The target is a bacterial DUF523 domain-containing protein: MSQRSRRVAVLAHCHLNVNTKVLGLAEYAGVRREVVLPLLEAGVGIVQLPCPEATYLGMRRWGMTREQYDVSAYRRHCERILEPTIDTLVALADDTCVIEVVLGVDGSPNCGVTRTCFGYAGGEIEALFAAGDSPRATDAPTAGVFMEVLRTLLADAGLDVVFRGVDEGVADA

The starting antibody Fv, with its heavy chain (HC) and light chain (LC) each numbered sequentially, is: VH: QVQLVQSGAEVKKPGASVKVSCKASGYDFTWYFIHWVRQAPGQGLEWMGYIVPDNGETKYNEKFKGKATMTSDTSASTAYMELSSLRSDDTAVYYCARNGKGITSFGYWGQGTTVTVSS VL: DIVMTQSPSTLSASVGDRVTITCKASQSVRNQLAWYQQKPGKAPKLLISDASSLQSGVPSRFSGSGSGTEFTLTISSLQPDDFATYFCQQYRGSTRTFGQGTKLEIK

Structure prediction before any mutation:
């Protein structure tokens, strides 16, 4: 009792386990140390978010853009997988815990806070690759679909939680 | 120290609009929400909604949708609330308030801005 | 919306009295309840958050209790400075709501 900090941070899945990223996109080995170590040293408890992409499409998915995820069935998936997380955060808040921040992954179509991957208009995949090795995608100054759903659920629960985006990984040395 | 300073009193005619400002100082403006609360003469407090200065996101009490528009300017550490199509029953004191992290208890309040709507 | 109902609407008491103000919610707000003091012409001042957590700088004669749907604010020994209107506020629901207020008048 006397040792608990009552301080909580909510982290996008990949900050604690990069292995759920689209194959080939991981830029560190597992846990993102520069995000997690300061929290550990400060005695902040961590709540890990589920990975909405891996739980919907599995590990053999392509890198996709915000538009491709922004459909009603996928948003319902995000709501469903967040239920235990919201229940946990409400319980913590009921015990006077402070939920200090949600840390997303800027550039992610789902976990972005200030930037998302954007720009795929659909169509046959081979036509997109006709001009190069990968489809053109740009960053849009919007939140990711999963983060929008999380924000709404937190607001509905009366939790005023600030979101911050962290740029996608730094290669491990 | 944390301080919220609001714009001065306004007298308006029915049908006009008014924009109330709330300048924050003494903390990082992007780490907290700014809420707006109104109080009609001799009446209680009504929560109107909030703005998230970091990304511009808003949430409105349904009663005030279409009446109030909340915006912010992070470079000026200032939140704004615009009231449109004013009627006499919009006469009230309008407060901005800052939340605590993760909860909506209001530890810091602006001094209030009186908006009077009369013909 | 969660309706917050305060009682009494007006309370007259003498310096030194113990006073109790009650706030009832139309559905459970668990512990997500705050109490505010407001003096005429001034902004509300936060007294208590999370039903019972006293705000820094608030005198210890103020206390809050309750959970779920019924809450109380108690002033153990009323002082002249405590003449004010008191509001409860819930932040469990998506629309935050206040009680209608209790005016505390000194006899």
């Amino acid at each position: 009792m006397s040792q608990r900090s009552r301080r909580v941070a909510v982290l996008a899945h990949c900050h604690l386990n990069v292995n759920t990223k689209v194959l080939g996109l991981a830029e560190y080995a597992g846990v993102r140390r520069e995000v997690v170590l300061p929290l550990l040293e400060a005695g902040v408890g961590i709540v890990q978010l589920p990975c909405p992409e891996a739980t919907y499409l599995g590990m053999r998915r392509w890198g996709m853009t915000r538009e491709q995820y922004d459909v009603s069935a996928y948003r319902r998936h995000c709501e469903r997988i967040l239920e235990p997380t919201i229940d946990t955060l409400v319980a913590l808040a009921d015990d006077t815990c402070v939920i200090e921040v949600v840390l997303g992954v800027d550039g992610s179509p789902n976990c972005g806070v200030t930037r998302t991957c954007f720009g795929y208009a659909g169509g046959e995949i081979e036509a997109l690759f006709a001009a190069g090795d990968s489809p053109r995608a740009t960053d849009a100054p919007t939140a990711g679909v999963f983060m929008e759903v999380l924000r709404t659920l937190l607001a509905d629960a009366g939790l005023d939680v600030v979101f911050r985006g962290v740029d996608e990984g730094v290669a491990d040395a | 120290q944390v301080q919220l300073v609001q714009s001065g009193a306004e007298v308006k005619k029915p049908g006009a609009s008014v924009k109330v400002s709330c300048k924050a100082s003494g903390y990082d403006f992007t780490w907290y929400f700014i809420h707006w609360v109104r109080q009609a003469p001799g009446q209680g407090l009504e929560w109107m909604g909030y703005i998230v200065p970091d990304n511009g996101e808003t949430k409105y009490n349904e009663k005030f949708k279409g009446k109030a528009t909340m915006t912010s300017d992070t470079s000026a550490s200032t939140a704004y609330m615009e009231l449109s199509s004013l009627r006499s029953d919009d006469t009230a004191v309008y407060y901005c308030a800052r939340n605590g992290k993760g909860i909506t208890s209001f530890g810091y309040w602006g001094q209030g801005t009186t908006v009077t709507v009369s013909s | 919306d969660i309706v917050m109902t305060q009682s009494p609407s007006t309370l007259s008491a003498s310096v030194g009295d113990r006073v109790t103000i009650t706030c009832k919610a139309s559905q459970s707000v668990r512990n997500q309840l705050a109490w505010y003091q407001q003096k005429p012409g001034k902004a509300p001042k936060l007294l208590i958050s999370d039903a019972s957590s006293l705000q820094s700088g608030v005198p210890s004669r103020f206390s809050g209790s309750g959970s779920g749907t019924e809450f109380t604010l108690t002033i153990s020994s009323l002082q002249p400075d405590d003449f004010a209107t008191y509001f409860c506020q819930q932040y469990r629901g998506s629309t935050r709501t206040f009680g209608q207020g209790t005016k505390l008048e000194i006899k």

All structures here are predicted, and the binding outcomes are computed from their interfaces rather than measured.

Claim: the mutant with HC Asp54Ile and LC Arg92Lys is a better binder than the starting design. Agree or disagree?

Result: Disagree; it is predicted to bind far worse. HC Asp54 in CDR-H2 forms a salt bridge with target Arg164, while LC Arg92 in CDR-L3 only grazes the target. The mutant has no reliable modelled pose. Isoleucine cannot pair with a charge, which is a likely cause, but neither substitution is tested alone.

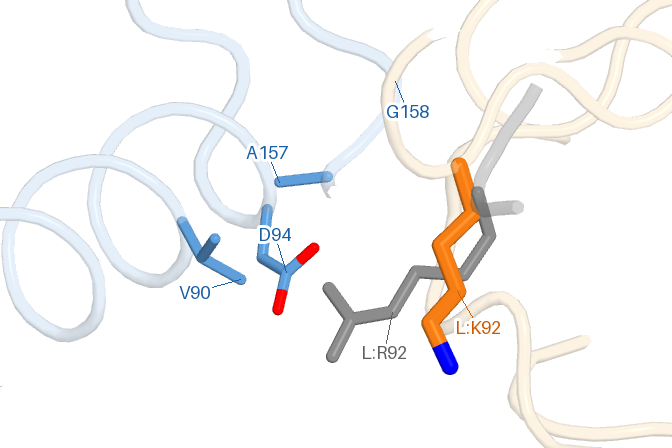
LC Arg92Lys overlaid on the starting pose, with the old side chain gray, the new one orange, and target Val90, Asp94, Ala157 and Gly158 blue. Here and below, any dashes link polar atoms that lie close in one sampled model; only those that persist from model to model count as bonds in the text.

How would HC Trp31Gln with HC Glu57Trp change the interaction with the target?

Result: It is predicted to weaken it greatly, so the starting design remains the current lead. HC Trp31 in CDR-H1 rests against target Val101, Val162 and Arg164, and HC Glu57 in CDR-H2 forms a salt bridge with target Arg151. The mutant cannot be placed with confidence, plausibly because it gives up both a broad aromatic surface and a complementary charge.

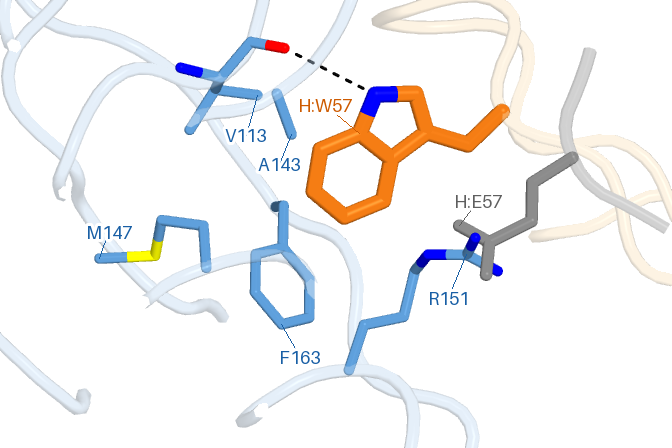
HC Glu57Trp near target Val113, Met147, Arg151 and Phe163.

How would you characterise the binding outcome of HC Thr30Gln?

Result: Severely impaired predicted binding. HC Thr30 in CDR-H1 hydrogen-bonds to target Arg164 through both backbone and side chain. No dependable pose emerges with glutamine. Although also polar, it is longer and more flexible, and may not reproduce the close fit of threonine's hydroxyl.

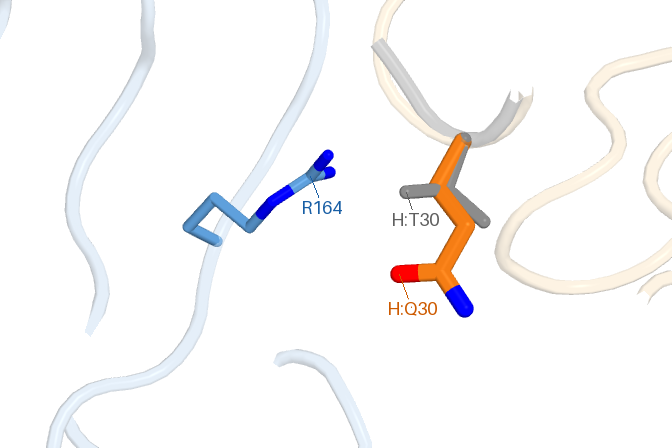
HC Thr30Gln overlaid on the starting pose beside target Arg164.

Could you check whether the version with LC Asn31Lys and LC Ser94Ala is a better binder than the current lead?

Result: Yes, it is predicted to bind better, and both substitutions are carried forward. In CDR-L1, LC Asn31 hydrogen-bonds to the backbone of target Asp94, a residue the new lysine only brushes. In CDR-L3, LC Ser94 skims target Ala155 and Asp156, whereas alanine settles against Asp156. Closer packing or an extra positive charge near an acidic residue could help, but their contributions cannot be separated.

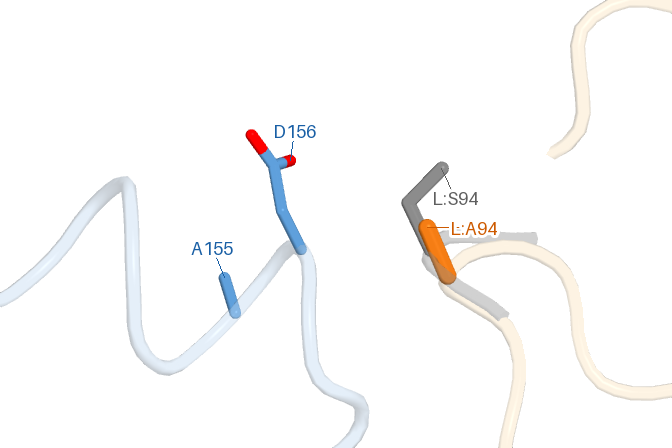
LC Ser94Ala beside target Ala155 and Asp156.

Claim: the HC Thr104Tyr mutant is a better binder than the current lead. Agree or disagree?

Result: Disagree; its computed binding is far worse. HC Thr104 in CDR-H3 lies against target Asp160 and hydrogen-bonds to it. With tyrosine, the complex is too uncertain to show what replaces those contacts. The much larger side chain may be hard to accommodate in this particular lead.

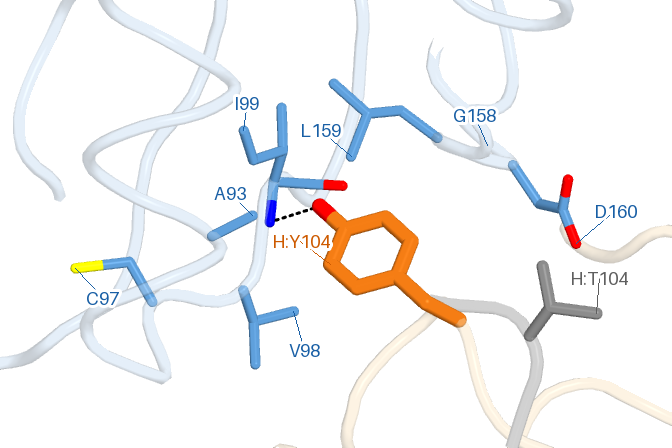
HC Thr104Tyr among target Ala93, Val98, Ile99, Leu159 and Asp160.

How would HC Ile103Gln change the interaction with the target?

Result: It is expected to weaken it. HC Ile103 in CDR-H3 has only glancing contact with target Asp160, and glutamine is similarly loose against target Ala93 and Asp160. These contacts do not explain the loss.

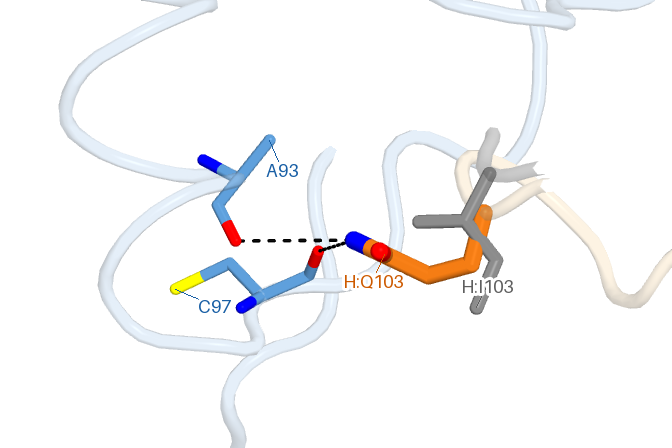
HC Ile103Gln near target Ala93 and Cys97.

How would you characterise the binding outcome of LC Gln32Arg?

Result: Improved predicted binding, and this mutant becomes the current lead. LC Gln32 in CDR-L1 scarcely reaches target Asp94. Arginine forms a salt bridge with it and a hydrogen bond to the backbone of target Ala157. Its length and positively charged tip probably let it engage an acid and a backbone carbonyl at once.

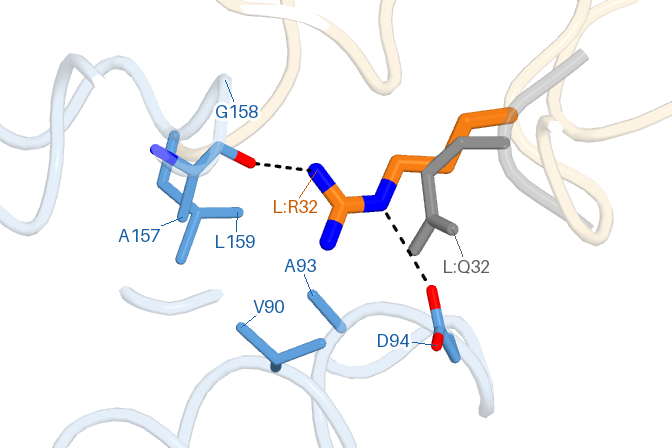
LC Gln32Arg near target Ala93, Asp94, Ala157 and Gly158.

Could you check whether HC Thr104Tyr, now made alongside LC Arg32, gives a better binder than the current lead?

Result: Yes, it is modelled as the better binder, and the tyrosine is kept. In this background HC Thr104 merely rests against target Asp160. Tyrosine lies against target Ala93, Val98, Leu159 and Asp160 and hydrogen-bonds to the backbone of Ile99, so its ring and hydroxyl seem to suit a largely nonpolar patch with exposed backbone. HC Asn99 also gains a hydrogen bond to target Asp160, while LC Asp50 and LC Ala94 lose their packing against target Thr96 and Asp156, respectively.

Only LC Arg32 distinguishes this mutant from the earlier tyrosine mutant. It may steady an arrangement in which the ring fits, which illustrates how a substitution can depend on its background.

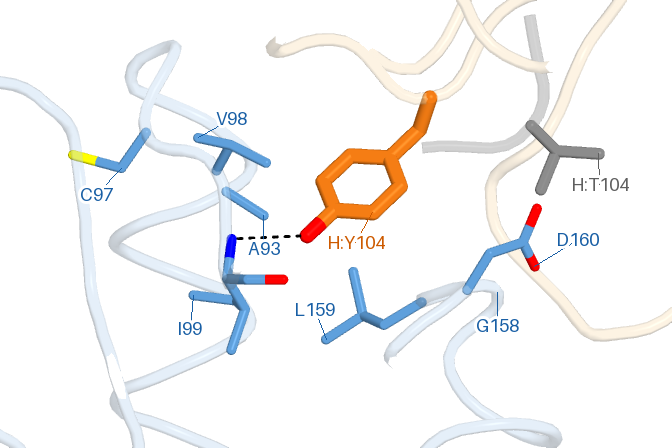
HC Thr104Tyr with target Ala93, Val98, Ile99, Leu159 and Asp160.

Claim: the mutant with HC Asn99Arg and HC Lys101Glu is a better binder than the current lead. Agree or disagree?

Result: Disagree; predicted binding is about equal, and neither CDR-H3 substitution is kept. HC Asn99 hydrogen-bonds to target Asp160, whereas arginine only skims target Val98 and Asp160. Neither lysine nor glutamate at HC 101 holds a lasting contact, and HC Glu57 loses its packing against target Arg151. The asparagine's hydrogen bond appears dispensable, unless the substitutions offset each other.

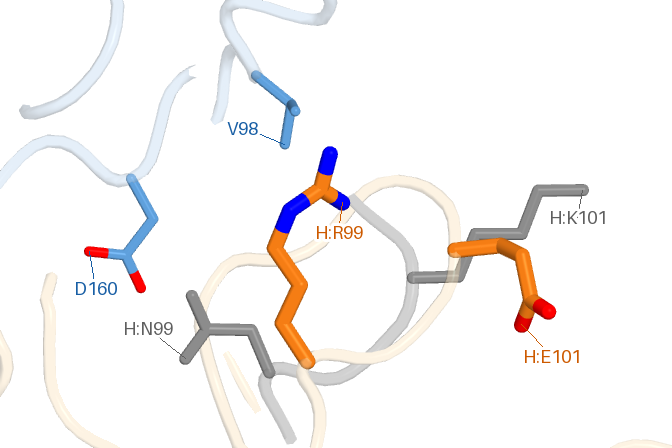
HC Asn99Arg and HC Lys101Glu near target Val98 and Asp160.

How would HC Trp31Val with HC Phe33Tyr change the interaction with the target?

Result: It is predicted to weaken it sharply. In CDR-H1, HC Trp31 covers target Val101, Val162 and Arg164, and HC Phe33 lies along target Asp160, Val161 and Val162. The mutant yields no trustworthy pose. Valine probably cannot span the surface that tryptophan covers, though the added hydroxyl at HC 33 may contribute too.

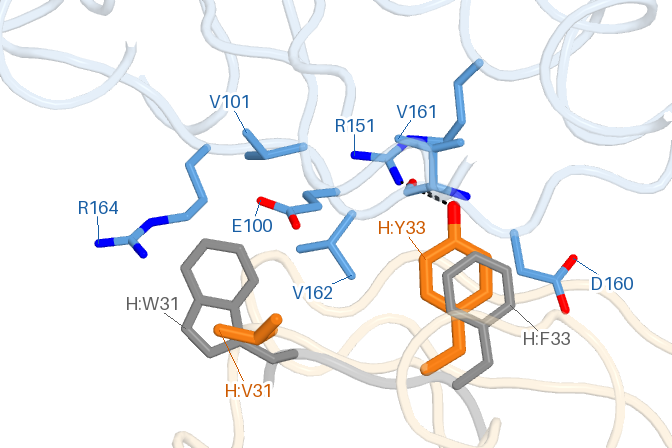
HC Trp31Val and HC Phe33Tyr near target Val101, Asp160, Val161, Val162 and Arg164.

How would you characterise the binding outcome of HC Trp31Ile with HC Asn55Leu?

Result: Greatly impaired computed binding. Isoleucine loses tryptophan's contact with target Val101 and only grazes Val162 and Arg164. In CDR-H2, HC Asn55 brushes target Arg151, while leucine instead sits against target Val113. The lost aromatic surface is the likelier cause, suggesting that hydrophobicity alone is not enough at HC 31, although the substitutions are not separated.

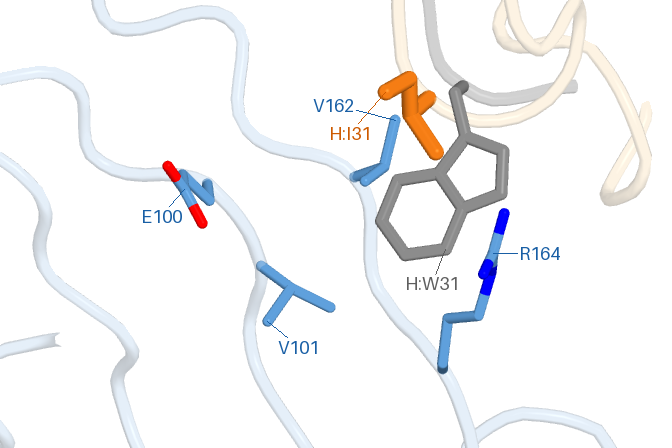
HC Trp31Ile beside target Glu100, Val101, Val162 and Arg164.

Could you check whether the version with LC Arg32Lys and LC Arg96Ser is a better binder than the current lead?

Result: No, it is predicted to be a far poorer binder. In the current lead, LC Arg32 forms a salt bridge with target Asp94, LC Arg96 in CDR-L3 forms one with target Asp160, and both hydrogen-bond to the backbone of target Gly158. The mutant's placement is uncertain. Lysine keeps the charge but lacks arginine's broad hydrogen-bonding tip, and serine has neither charge nor reach, so either could be responsible.

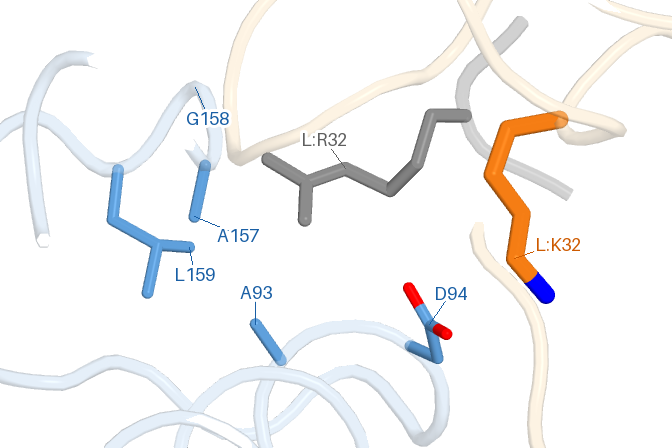
LC Arg32Lys near target Asp94, Ala157 and Gly158.

Claim: the HC Tyr104Asn mutant is a better binder than the current lead. Agree or disagree?

Result: Disagree; it is expected to bind worse. Asparagine stays against target Leu159 and Asp160 and hydrogen-bonds to the backbone of Gly158, but gives up tyrosine's contacts with target Ala93, Val98 and Ile99. HC Lys101 now meets target Glu100, and HC Ile103 meets target Val98, apparently without making up for the missing ring.

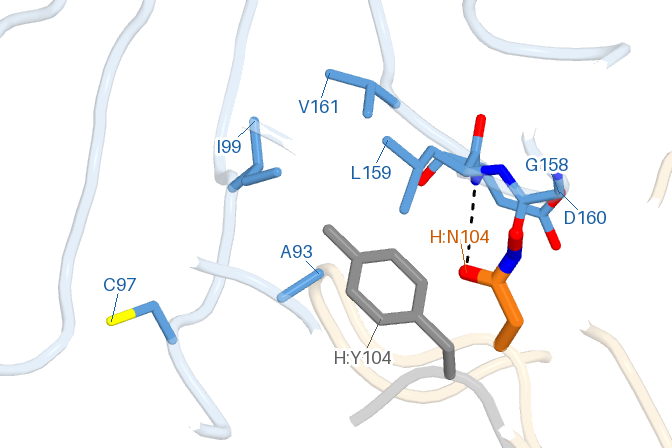
HC Tyr104Asn among target Ala93, Ile99, Gly158, Leu159 and Asp160.

How would HC Tyr104Trp change the interaction with the target?

Result: It is predicted to weaken it severely. Tyrosine fits against target Ala93, Val98, Leu159 and Asp160, while tryptophan gives no reliable complex. Its fused rings may be too wide for the site, and it lacks the hydroxyl that probably bonds to the backbone of target Ile99.

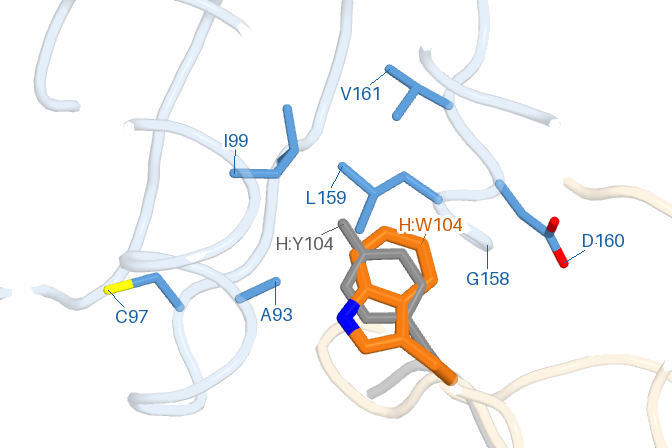
HC Tyr104Trp near target Ala93, Ile99, Leu159 and Asp160.

How would you characterise the binding outcome of HC Phe33Tyr with LC Arg30Ser?

Result: Strongly impaired predicted binding. Tyrosine keeps phenylalanine's packing and adds hydrogen bonds to target Arg151 and the backbone of target Val161. In CDR-L1, serine stays against target Asp94 but replaces arginine's salt bridge with a hydrogen bond to that residue's backbone.

Elsewhere, LC Arg92 gains a salt bridge with target Asp94, and LC Asp50 and LC Ala94 regain their packing. Hydrogen bonds are lost from HC Asn99 to target Asp160 and from LC Arg32 to the backbone of target Gly158. Removing the charge at LC 30 may matter, but this mix of gains and losses does not readily explain so large a drop.

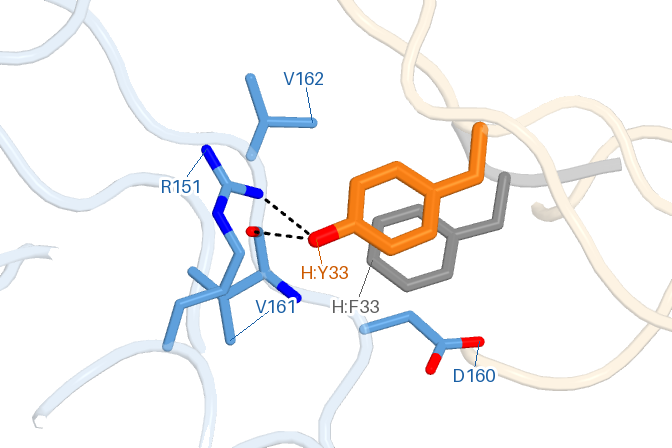
HC Phe33Tyr beside target Arg151, Asp160, Val161 and Val162.

Could you check whether the LC Arg96Tyr version is a better binder than the current lead?

Result: No, its modelled binding is far poorer. LC Arg96 pairs with target Asp160 and hydrogen-bonds to the backbone of target Gly158, and the mutant cannot be positioned reliably. A neutral, rigid ring cannot supply that salt bridge, which suggests that arginine's charge and reach matter here.

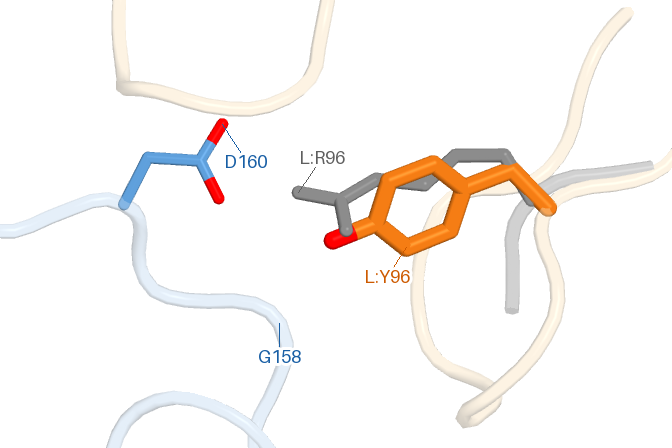
LC Arg96Tyr overlaid on the current lead's pose beside target Gly158 and Asp160.

The best design overall carries HC Thr104Tyr, LC Asn31Lys, LC Gln32Arg and LC Ser94Ala. It has a confidently modelled interface and is predicted to bind far better than the start. Its sequence is: VH: QVQLVQSGAEVKKPGASVKVSCKASGYDFTWYFIHWVRQAPGQGLEWMGYIVPDNGETKYNEKFKGKATMTSDTSASTAYMELSSLRSDDTAVYYCARNGKGIYSFGYWGQGTTVTVSS VL: DIVMTQSPSTLSASVGDRVTITCKASQSVRKRLAWYQQKPGKAPKLLISDASSLQSGVPSRFSGSGSGTEFTLTISSLQPDDFATYFCQQYRGATRTFGQGTKLEIK

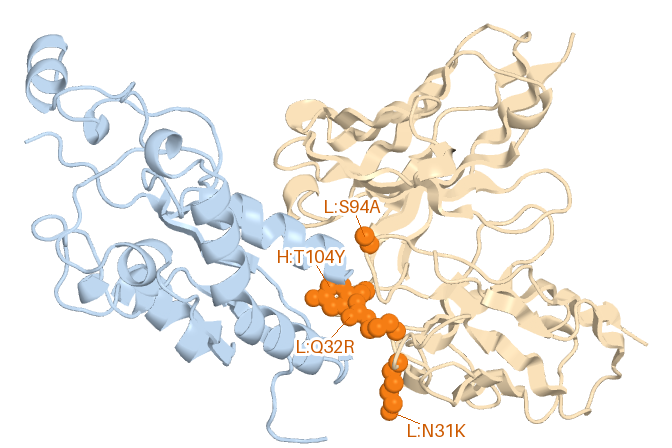
The whole final complex, with the target pale blue, the binder pale orange and the side chains that differ from the start as orange spheres.

What does this target want from a binder?

The predictions favor charges matched to each side of the site. On the light chain, that means LC Arg30 and Arg32 facing target Asp94, and LC Arg96 facing target Asp160, which also hydrogen-bonds with HC His35 and Asn99. On the heavy chain, acidic HC Asp54 and Glu57 pair with target Arg164 and Arg151, respectively, and the short, polar HC Thr30 also holds target Arg164.

They also favor aromatic side chains of particular shapes: tryptophan at HC 31 over target Val101 and Val162, phenylalanine at HC 33 along target Asp160 to Val162, and tyrosine at HC 104 against target Ala93, Val98 and Leu159, provided LC Arg32 is present.

Single substitutions predicted to be worth avoiding are glutamine at HC 30 or HC 103, asparagine or tryptophan at HC 104, and tyrosine at LC 96. Shrinking HC Trp31, adding a hydroxyl to HC Phe33 and replacing the other salt-bridging residues are also disfavored, though that evidence comes only from paired substitutions.